# Recognition of a Ferritin/DPS Domain Protein by a Minibinder

Target, a ferritin/DPS domain-containing protein from Oscillospiraceae: MDEKNQKNMPVEAPRPVEPVSAPEPYPPIRVEKPNRRYAQMLSVDMASAKSEMTSITQYVYHSWVLHGTYGEAAHTLDRIAMVEMRHLDILGQLIVLLGGDPVYQSTRQNRRIVWNGAMVTYRKRFTQAIQDDIALEQAAIDLYTRQAAAILDPYVSTIIRRIIQDELIHLKIFRSLLEEYSG

Starting design, a 91-residue minibinder: GFKDDLDELIKLVEDFEKGKDVSVDEIKKAAKKAFKEASSDYDALKDAAEDNIDRLKELVKKGADPKDKLVKVLLDAIKFFLDMLNFFANK

Predicted complex (target, then binder):
Amino acid sequence: MDEKNQKNMPVEAPRPVEPVSAPEPYPPIRVEKPNRRYAQMLSVDMASAKSEMTSITQYVYHSWVLHGTYGEAAHTLDRIAMVEMRHLDILGQLIVLLGGDPVYQSTRQNRRIVWNGAMVTYRKRFTQAIQDDIALEQAAIDLYTRQAAAILDPYVSTIIRRIIQDELIHLKIFRSLLEEYSG
Amino acid sequence: GFKDDLDELIKLVEDFEKGKDVSVDEIKKAAKKAFKEASSDYDALKDAAEDNIDRLKELVKKGADPKDKLVKVLLDAIKFFLDMLNFFANK
């Protein structure tokens, strides 16, 4: 029994872990035509205070500071951050196709705002950190949902709706982490 | 192992960018080799790199070369995800 397992075992690792992304492929990265207003809208998603840049850096920070006590949660935060990096790439490529420049800044109410680390929240006690991550995911969902309704380019709006599916999964995961570890 | 295969893949992407005799099919083959042994934890990064390699292949089939603006964007994206794979693998 034991010896037949050593060379013909099914691939054991990685074991199934909870998915951090929706199973459907992302739609093709394309635009109907250049649109400077849409490029500006996507720059908010990329580099504002409630942006993909903020979620990437915040979740990696939480992964570092929670690793010693909450290793499984820290690992999950890394996996989610990797999905957000994927979103960042999609947004950057769309901004280029829309005729924009994917600089890490946004324009809001005629002000240029450069992304910076002060936009990240650094609360590091487990419950506070996960509550801040929940808030960030909810803010992203709210923004993407409004943009999906406002953007008439069908390629861009379809991609945004696909990104929302990932953010809903992240929100569910963070709520489960809070429930599991907070009792 | 994975890190050696990833370093080899990165070199192939850089060589292609420099105009050396590297095909996109060689890059894709090296990516499959490197990602075969990588944990499913990295699937988002592996898939993003592979998607961008496939987009690069389509542009090159249409006659684009390494100096094309969209080719440069895709090469930068591929390198970004390979660098992030290195980051998380060493974290």
């Amino acid at each position: 029994m034991d010896e037949k397992n050593q060379k013909n075992m099914p691939v054991e690792a990685p074991r199934p872990v909870e998915p951090v992304s929706a199973p459907e492929p992302y739609p093709p990265i394309r635009v109907e035509k250049p649109n400077r207003r849409y490029a500006q809208m996507l720059s908010v998603d990329m580099a504002s205070a409630k942006s993909e840049m903020t979620s990437i850096t915040q979740y990696v920070y939480h992964s570092w500071v929670l690793h010693g006590t909450y290793g499984e949660a820290a690992h999950t935060l890394d996996r989610i951050a990797m999905v957000e990096m994927r979103h960042l790439d999609i947004l950057g490529q769309l901004i280029v196709l829309l005729g924009g420049d994917p600089v890490y800044q946004s324009t809001r109410q005629n002000r240029r705002i450069v992304w910076n680390g002060a936009m990240v929240t650094y609360r590091k006690r487990f419950t506070q950190a996960i509550q801040d991550d929940i808030a960030l995911e909810q803010a992203a969902i709210d923004l993407y949902t409004r943009q999906a309704a406002a953007i008439l380019d069908p390629y861009v709006s379809t991609i945004i709706r696909r990104i929302i599916q990932d953010e809903l999964i992240h929100l569910k995961i963070f709520r489960s982490l809070l429930e599991e570890y907070s009792g | 192992g994975f890190k050696d295969d990833l370093d080899e893949l990165i070199k192939l992407v850089e060589d292609f960018e420099k105009g050396k005799d590297v095909s996109v099919d060689e890059i894709k083959k090296a990516a499959k080799k490197a990602f075969k042994e990588a944990s499913s934890d990295y699937d988002a990064l592996k898939d993003a790199a592979e998607d961008n390699i496939d987009r690069l292949k389509e542009l090159v089939k249409k006659g684009a070369d390494p100096k094309d603006k969209l080719v440069k964007v895709l090469l930068d994206a591929i390198k970004f995800f390979l660098d992030m794979l290195n980051f998380f693998a060493n974290k």

The site was largely helical. Along it the target exposed the nonpolar M82, V83, M85 and L97 among the polar or charged H75, D78, R86, D89 and Q93. The binder faced it with its third and fourth helices and adjoining loops.

All structures and binding effects described here were computed, not observed. Each trial modified the baseline, meaning the best design up to that point.

## Trial 1: A77M

The binder's A77, on helix 4, only grazed target D89 and Q93. The A77M variant was predicted to perform worse than the baseline. Methionine packed against D89, and binder D47 gained a salt bridge to target R86, so the contacts did not explain the decline.

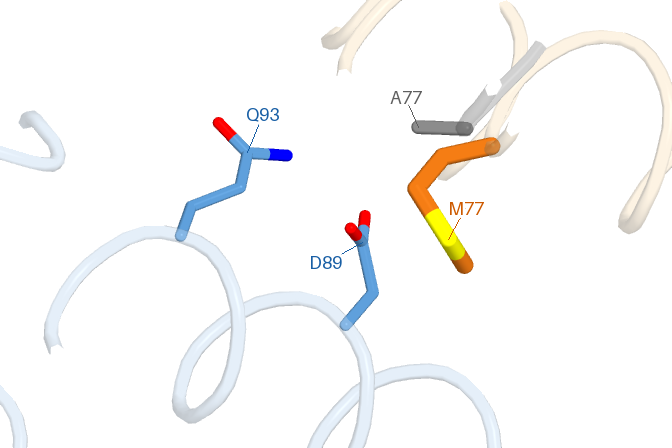
A77M near target D89 and Q93, with the old side chain in gray, the new one in orange and target residues in blue. These views use one predicted model apiece and draw its polar contacts as dashes; a bond that most other predictions lack is treated as absent in the text.

## Trial 2: V73A

Binder V73, also on helix 4, rested against target Q93. With V73A, the modelled grip was far weaker. Alanine kept no steady contact, suggesting that this position needed a side chain long enough to reach the target.

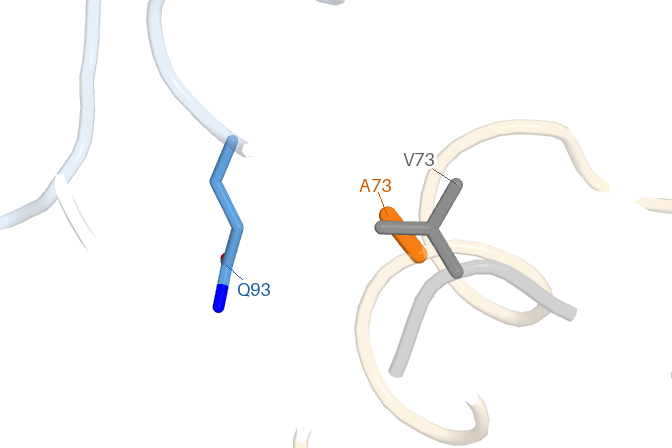
V73A beside target Q93.

## Trial 3: A44V, N52D and V73Y

On binder helix 3, A44 packed against target M82 and V83, and N52 hydrogen-bonded to target D89 and Q93. V73 touched Q93. Predicted affinity improved with the three replacements, and this variant became the baseline.

V44 extended its packing to target R86. Y73 hydrogen-bonded to the side chain and backbone of D89 and lay against G92, Q93 and P102, while binder L74 also reached Q93. D52 kept the bond to Q93 but placed a negative charge near D89. Broader packing plausibly outweighed that repulsion, though no single replacement could be credited.

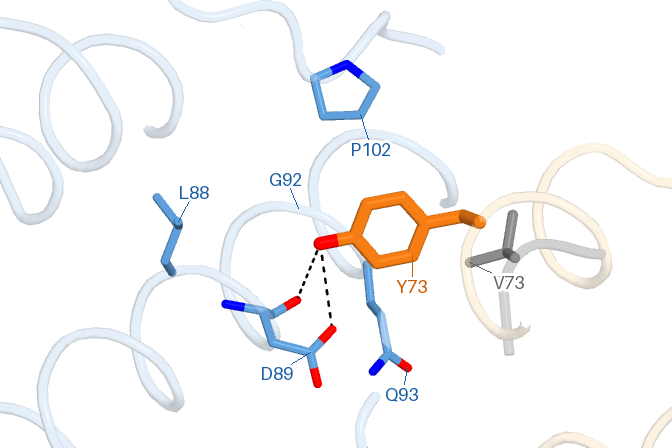
V73Y among target L88, D89, G92, Q93 and P102.

## Trial 4: F80I

The ring of binder F80, on helix 4, lay against target M85. The calculation estimated that F80I greatly diminished binding. No reliable bound arrangement emerged. Methionine packs well against aromatic faces, which a shorter, branched isoleucine probably could not imitate.

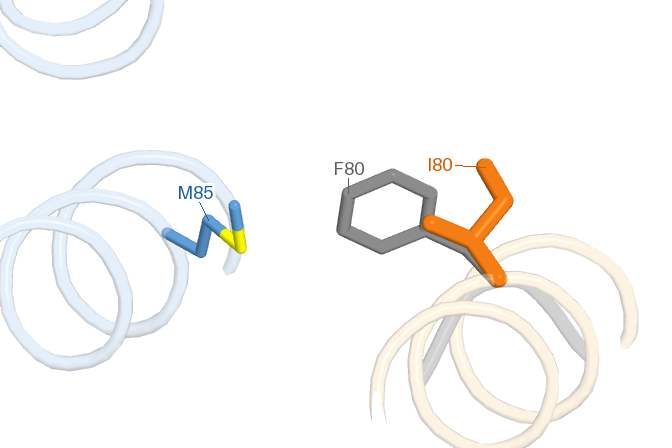
F80I beside target M85.

## Trial 5: D51N, D52N and Y73V

Binder D51, on helix 3, formed a salt bridge with target R86. D52 bonded to Q93, and Y73 spanned the target from D89 to P102. Together, the replacements seemed to hurt predicted binding severely.

N52 regained its bond to D89, but N51 scarcely met R86, and V73 touched only Q93. Binder V44 and L74 also lost their respective contacts with R86 and Q93. Relieving the repulsion apparently could not offset the lost ion pair and packing.

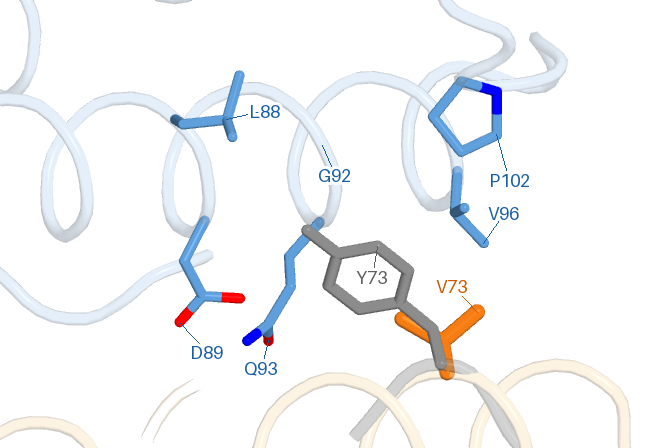
Y73V near target D89, G92, Q93, V96 and P102.

## Trial 6: D41L, V44F and M84F

In the binder, loop residue D41 packed against and hydrogen-bonded to target H75, V44 touched target M82, V83 and R86, and M84 met target M85. The variant performed far worse than the baseline in the prediction, and its placement was uncertain. The new rings may have crowded the interface, and leucine could not supply aspartate's hydrogen bond.

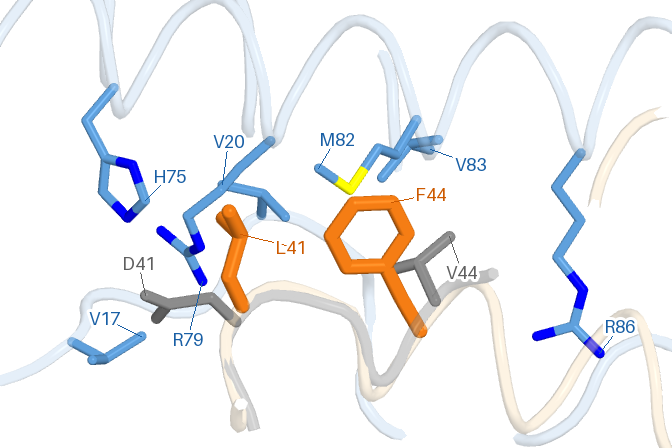
V44F and D41L, laid onto the baseline pose, near target H75, R79, M82, V83 and R86.

## Trial 7: L45I

Binder L45, on helix 3, packed against target M82. With L45I, the binder was expected to hold the target less well. Isoleucine still touched M82, so the contacts offered no explanation. Branching nearer the backbone may have suited the helix or the local fit less well.

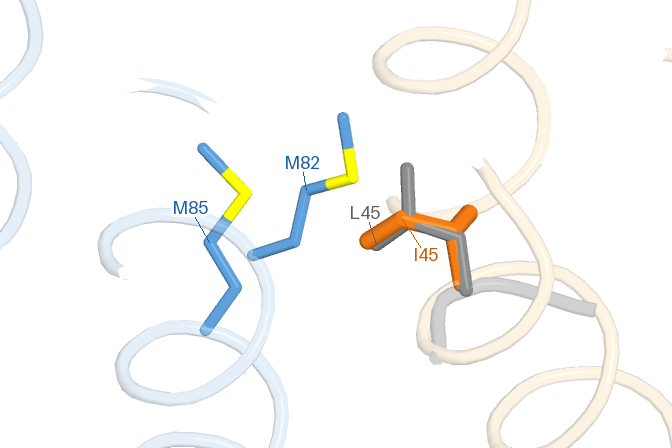
L45I beside target M82 and M85.

## Trial 8: A48G, D52N and Y73F

Binder A48, on helix 3, packed against target R86, D52 bonded to Q93, and Y73 bonded to D89. Computed affinity fell below that of the baseline.

G48 hardly reached R86, while N52 bonded to both D89 and Q93. F73 covered target G92, Q93 and V96 but lacked the hydroxyl for bonding to D89, and binder L74 lost Q93. Any of these losses might have contributed.

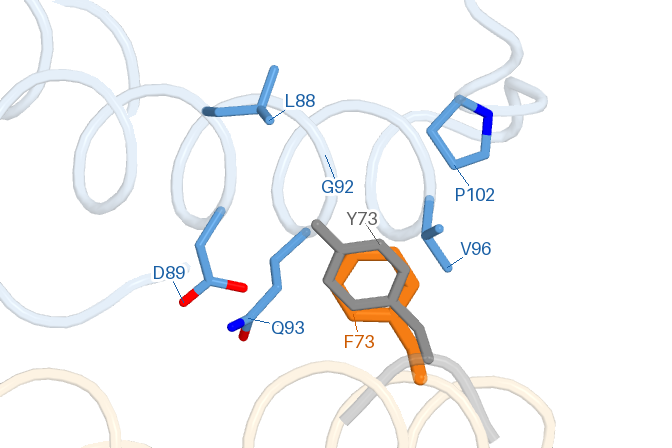
Y73F near target D89, G92, Q93, V96 and P102.

## Trial 9: A48K, D51N and F88Y

Binder A48 and D51 both engaged target R86, while F88, on helix 4, packed against target D78, M82 and M85. The model estimated a large loss of binding.

The binder adopted a different pose, with K48 against target A149, Y88 bonded to target D142, and N51 without a steady partner. Adding a positive charge beside R86 while removing its acidic partner may have disfavored the original site.

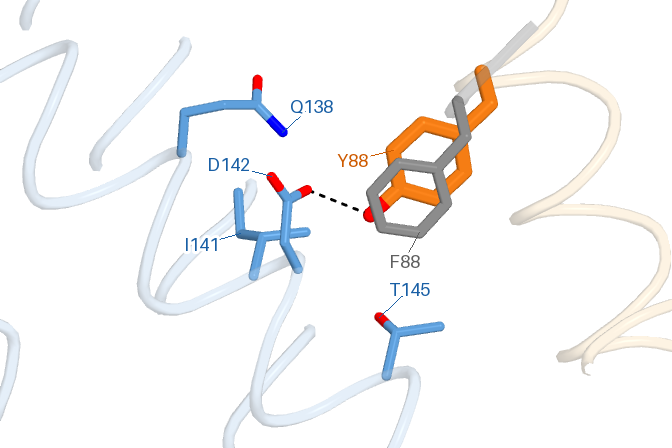
F88Y near target Q138, I141, D142 and T145, with the old binder laid onto the new pose.

## Trial 10: A48W, F80W and F88Y

Binder A48 sat against target R86, and both F80 and F88 touched target M85. In the prediction, these replacements appeared to harm binding greatly. The variant could not be placed with confidence. All three side chains grew, so crowding was a plausible cause.

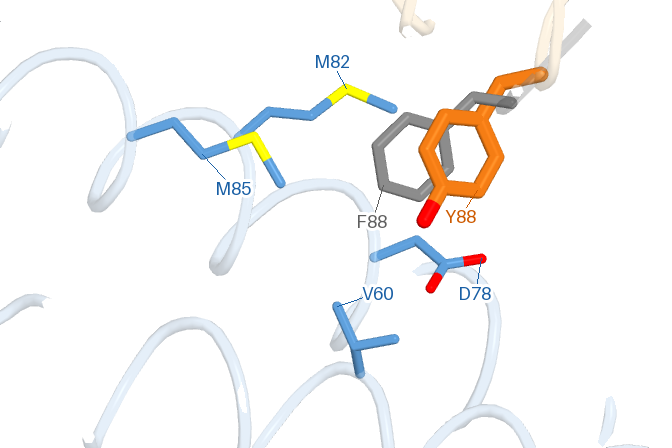
F88Y near target V60, D78, M82 and M85.

## Trial 11: D41S, L45V and D52E

Binder D41 engaged target H75, L45 touched M82, and D52 bonded to Q93 close to D89. Against the target, the variant was predicted to fare far worse than the baseline, with no dependable pose. Serine and valine may have been too short, while glutamate may have carried its charge nearer D89.

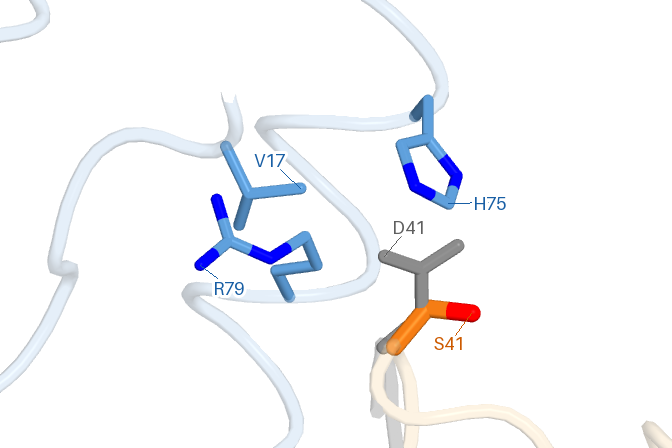
D41S, laid onto the baseline pose, near target V17, H75 and R79.

## Trial 12: A48G, D52N and Y73I

Binder A48 met target R86, D52 bonded to Q93, and Y73 lay between D89 and P102. With these replacements, the modelled grip was about the same, and the baseline was kept.

G48 and N52 behaved as in trial 8, and binder L74 again lost Q93. I73 packed against target Q93 and V96. Since the two variants differed only at position 73, isoleucine apparently suited this background better than phenylalanine, and tyrosine's hydrogen bonds seemed dispensable.

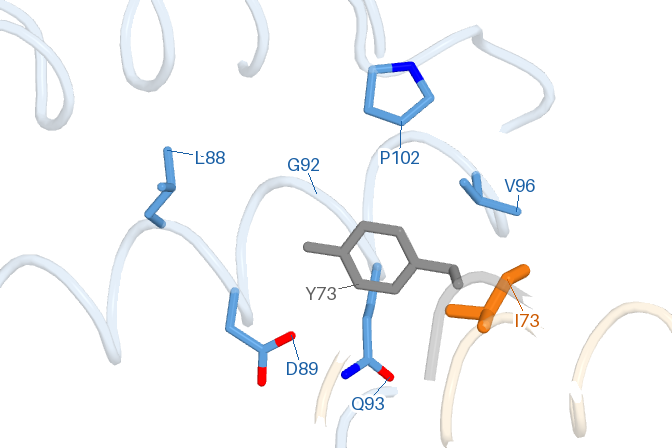
Y73I near target D89, G92, Q93, V96 and P102.

## Trial 13: D52E, F81H and K91R

Binder D52 bonded to target Q93, and F81, on helix 4, covered target M85, R86 and D89. The terminal K91 bonded to target S63, touched W64 and formed a salt bridge with D78. Predicted affinity dropped steeply, and no convincing pose was found. Arginine preserved the charge, so the more polar ring or longer acid may have mattered more, but the effects could not be separated.

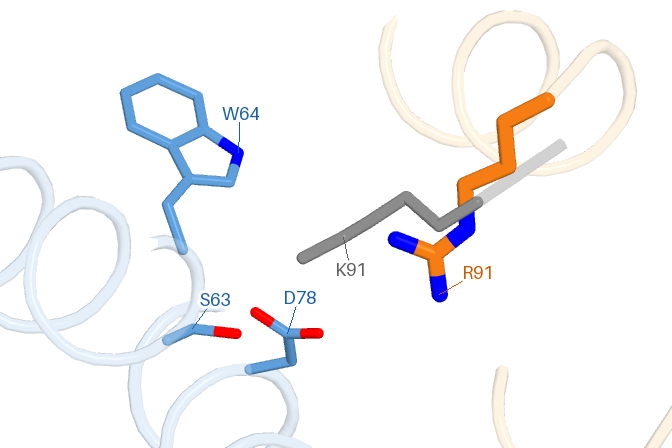
K91R, laid onto the baseline pose, near target S63, W64 and D78.

## Trial 14: A77M

In the baseline from trial 3, binder A77 only brushed target D89. The model estimated that A77M boosted binding, and the replacement was carried forward.

M77 packed against D89, and binder L70 regained contact with target L97. The same replacement had been unfavorable in trial 1, so its value apparently depended on V44, D52 or Y73. Tyrosine, one helical turn away, may have helped seat the flexible methionine.

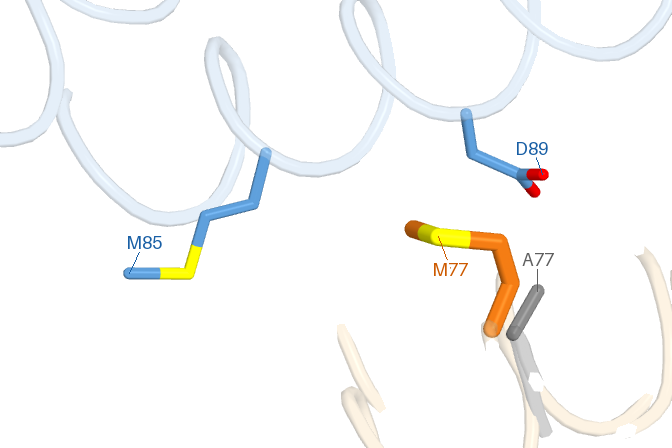
A77M beside target M85 and D89.

## Trial 15: F81H

Binder F81 spanned target M85, R86 and D89. On its own, F81H seemed to damage predicted binding badly.

Histidine retained only D89. Binder L45 picked up M85, but L70 lost L97. The smaller, polar ring probably covered methionine and the arginine stem poorly, which could also have contributed in trial 13.

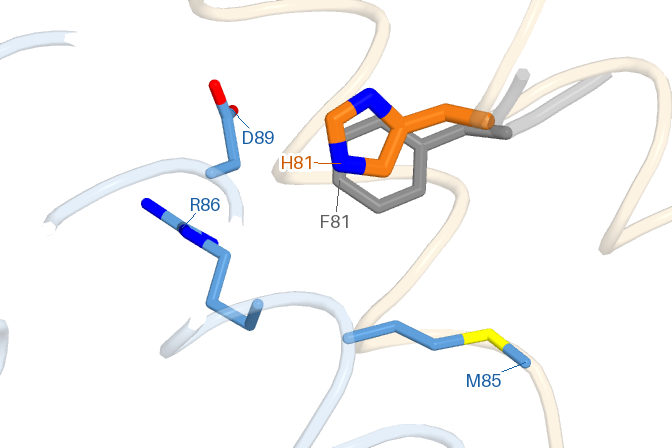
F81H beside target M85, R86 and D89.

## Trial 16: D41F, L45V and F88D

Binder D41 packed against target H75, L45 against M82, and F88 against D78, M82 and M85. The variant's computed performance was far below the baseline's.

F41 spread over target H75, D78, R79 and M82, and V45 still touched M82. However, D88 had no steady contact, binder F81 lost M85 and R86, and Y73 lost V96. Exchanging a ring for an acid beside target D78 and the methionines was a likely liability, although it was not tested alone.

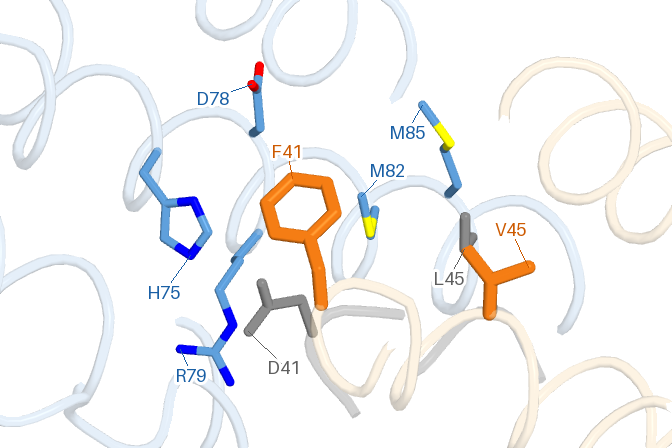
D41F and L45V near target H75, D78, R79, M82 and M85.

## Trial 17: L70Y

Binder L70, on helix 4, packed against target Q93, V96 and L97. With L70Y, the expected grip was about the same, and leucine was kept.

Tyrosine preserved that packing and added a hydrogen bond to Q93, while binder K69 bonded to the backbone of target G100. Bonds at this edge of the site may merely have replaced bonds to water.

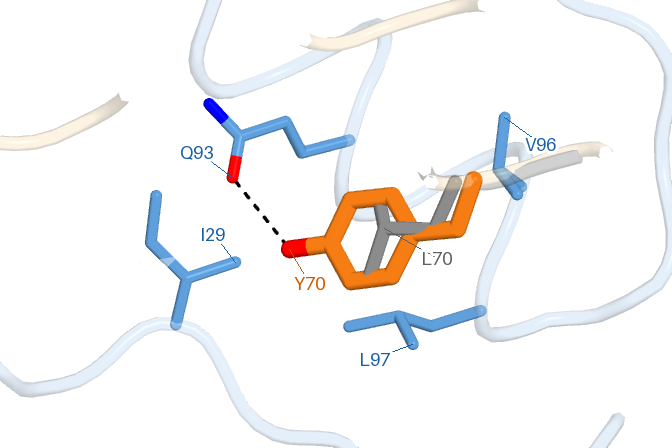
L70Y near target I29, Q93, V96 and L97.

## Trial 18: M77K

Binder M77 lay against target D89. Modelled affinity was sharply reduced by M77K, and the bound arrangement became uncertain. Although lysine could in principle pair with D89, burying its charge near target R86 may have cost more than the pairing returned.

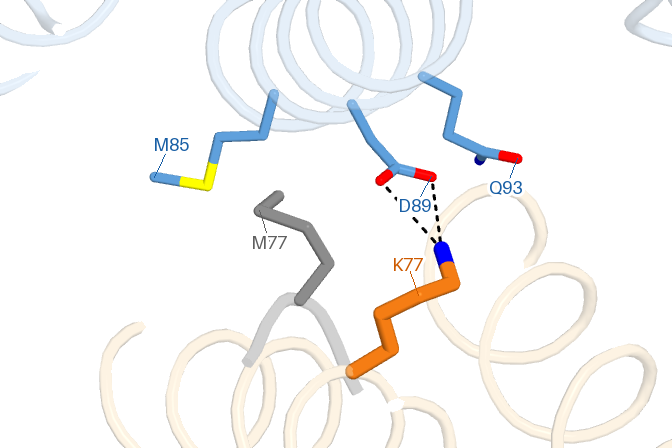
M77K near target M85, D89 and Q93.

## What the predictions favored

The best design came from trial 14 and carried A44V, N52D, V73Y and A77M. It was predicted to bind far better than the starting design, with a confidently modelled interface.

Final design: GFKDDLDELIKLVEDFEKGKDVSVDEIKKAAKKAFKEASSDYDVLKDAAEDDIDRLKELVKKGADPKDKLVKYLLDMIKFFLDMLNFFANK

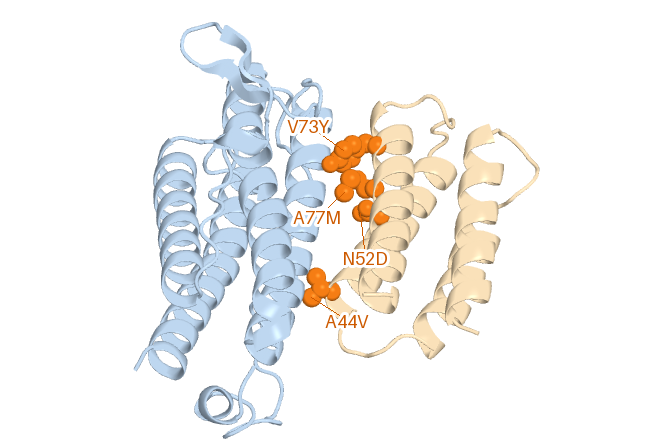
The final complex, with the target in pale blue, the binder in pale orange and side chains that differ from the start as orange spheres.

The predictions favored nonpolar cover for target M82 and M85, supplied by binder Y42, V44, L45, F80, F81, M84 and F88. Single replacements supported leucine at 45 and phenylalanine at 80 and 81. Around this center, binder D51 paired with target R86 beside a small A48, and K91 paired with target D78, although evidence for these came only from combined replacements.

Toward target Q93 and V96, binder position 73 needed more than alanine, with tyrosine or, in one background, isoleucine serving well. Position 70 accepted leucine or tyrosine, and methionine at 77 helped only after the replacements of trial 3. The predictions disfavored lysine at 77, histidine at 81 and enlarging several central side chains at once, and added contacts alone did not reliably signal a better design.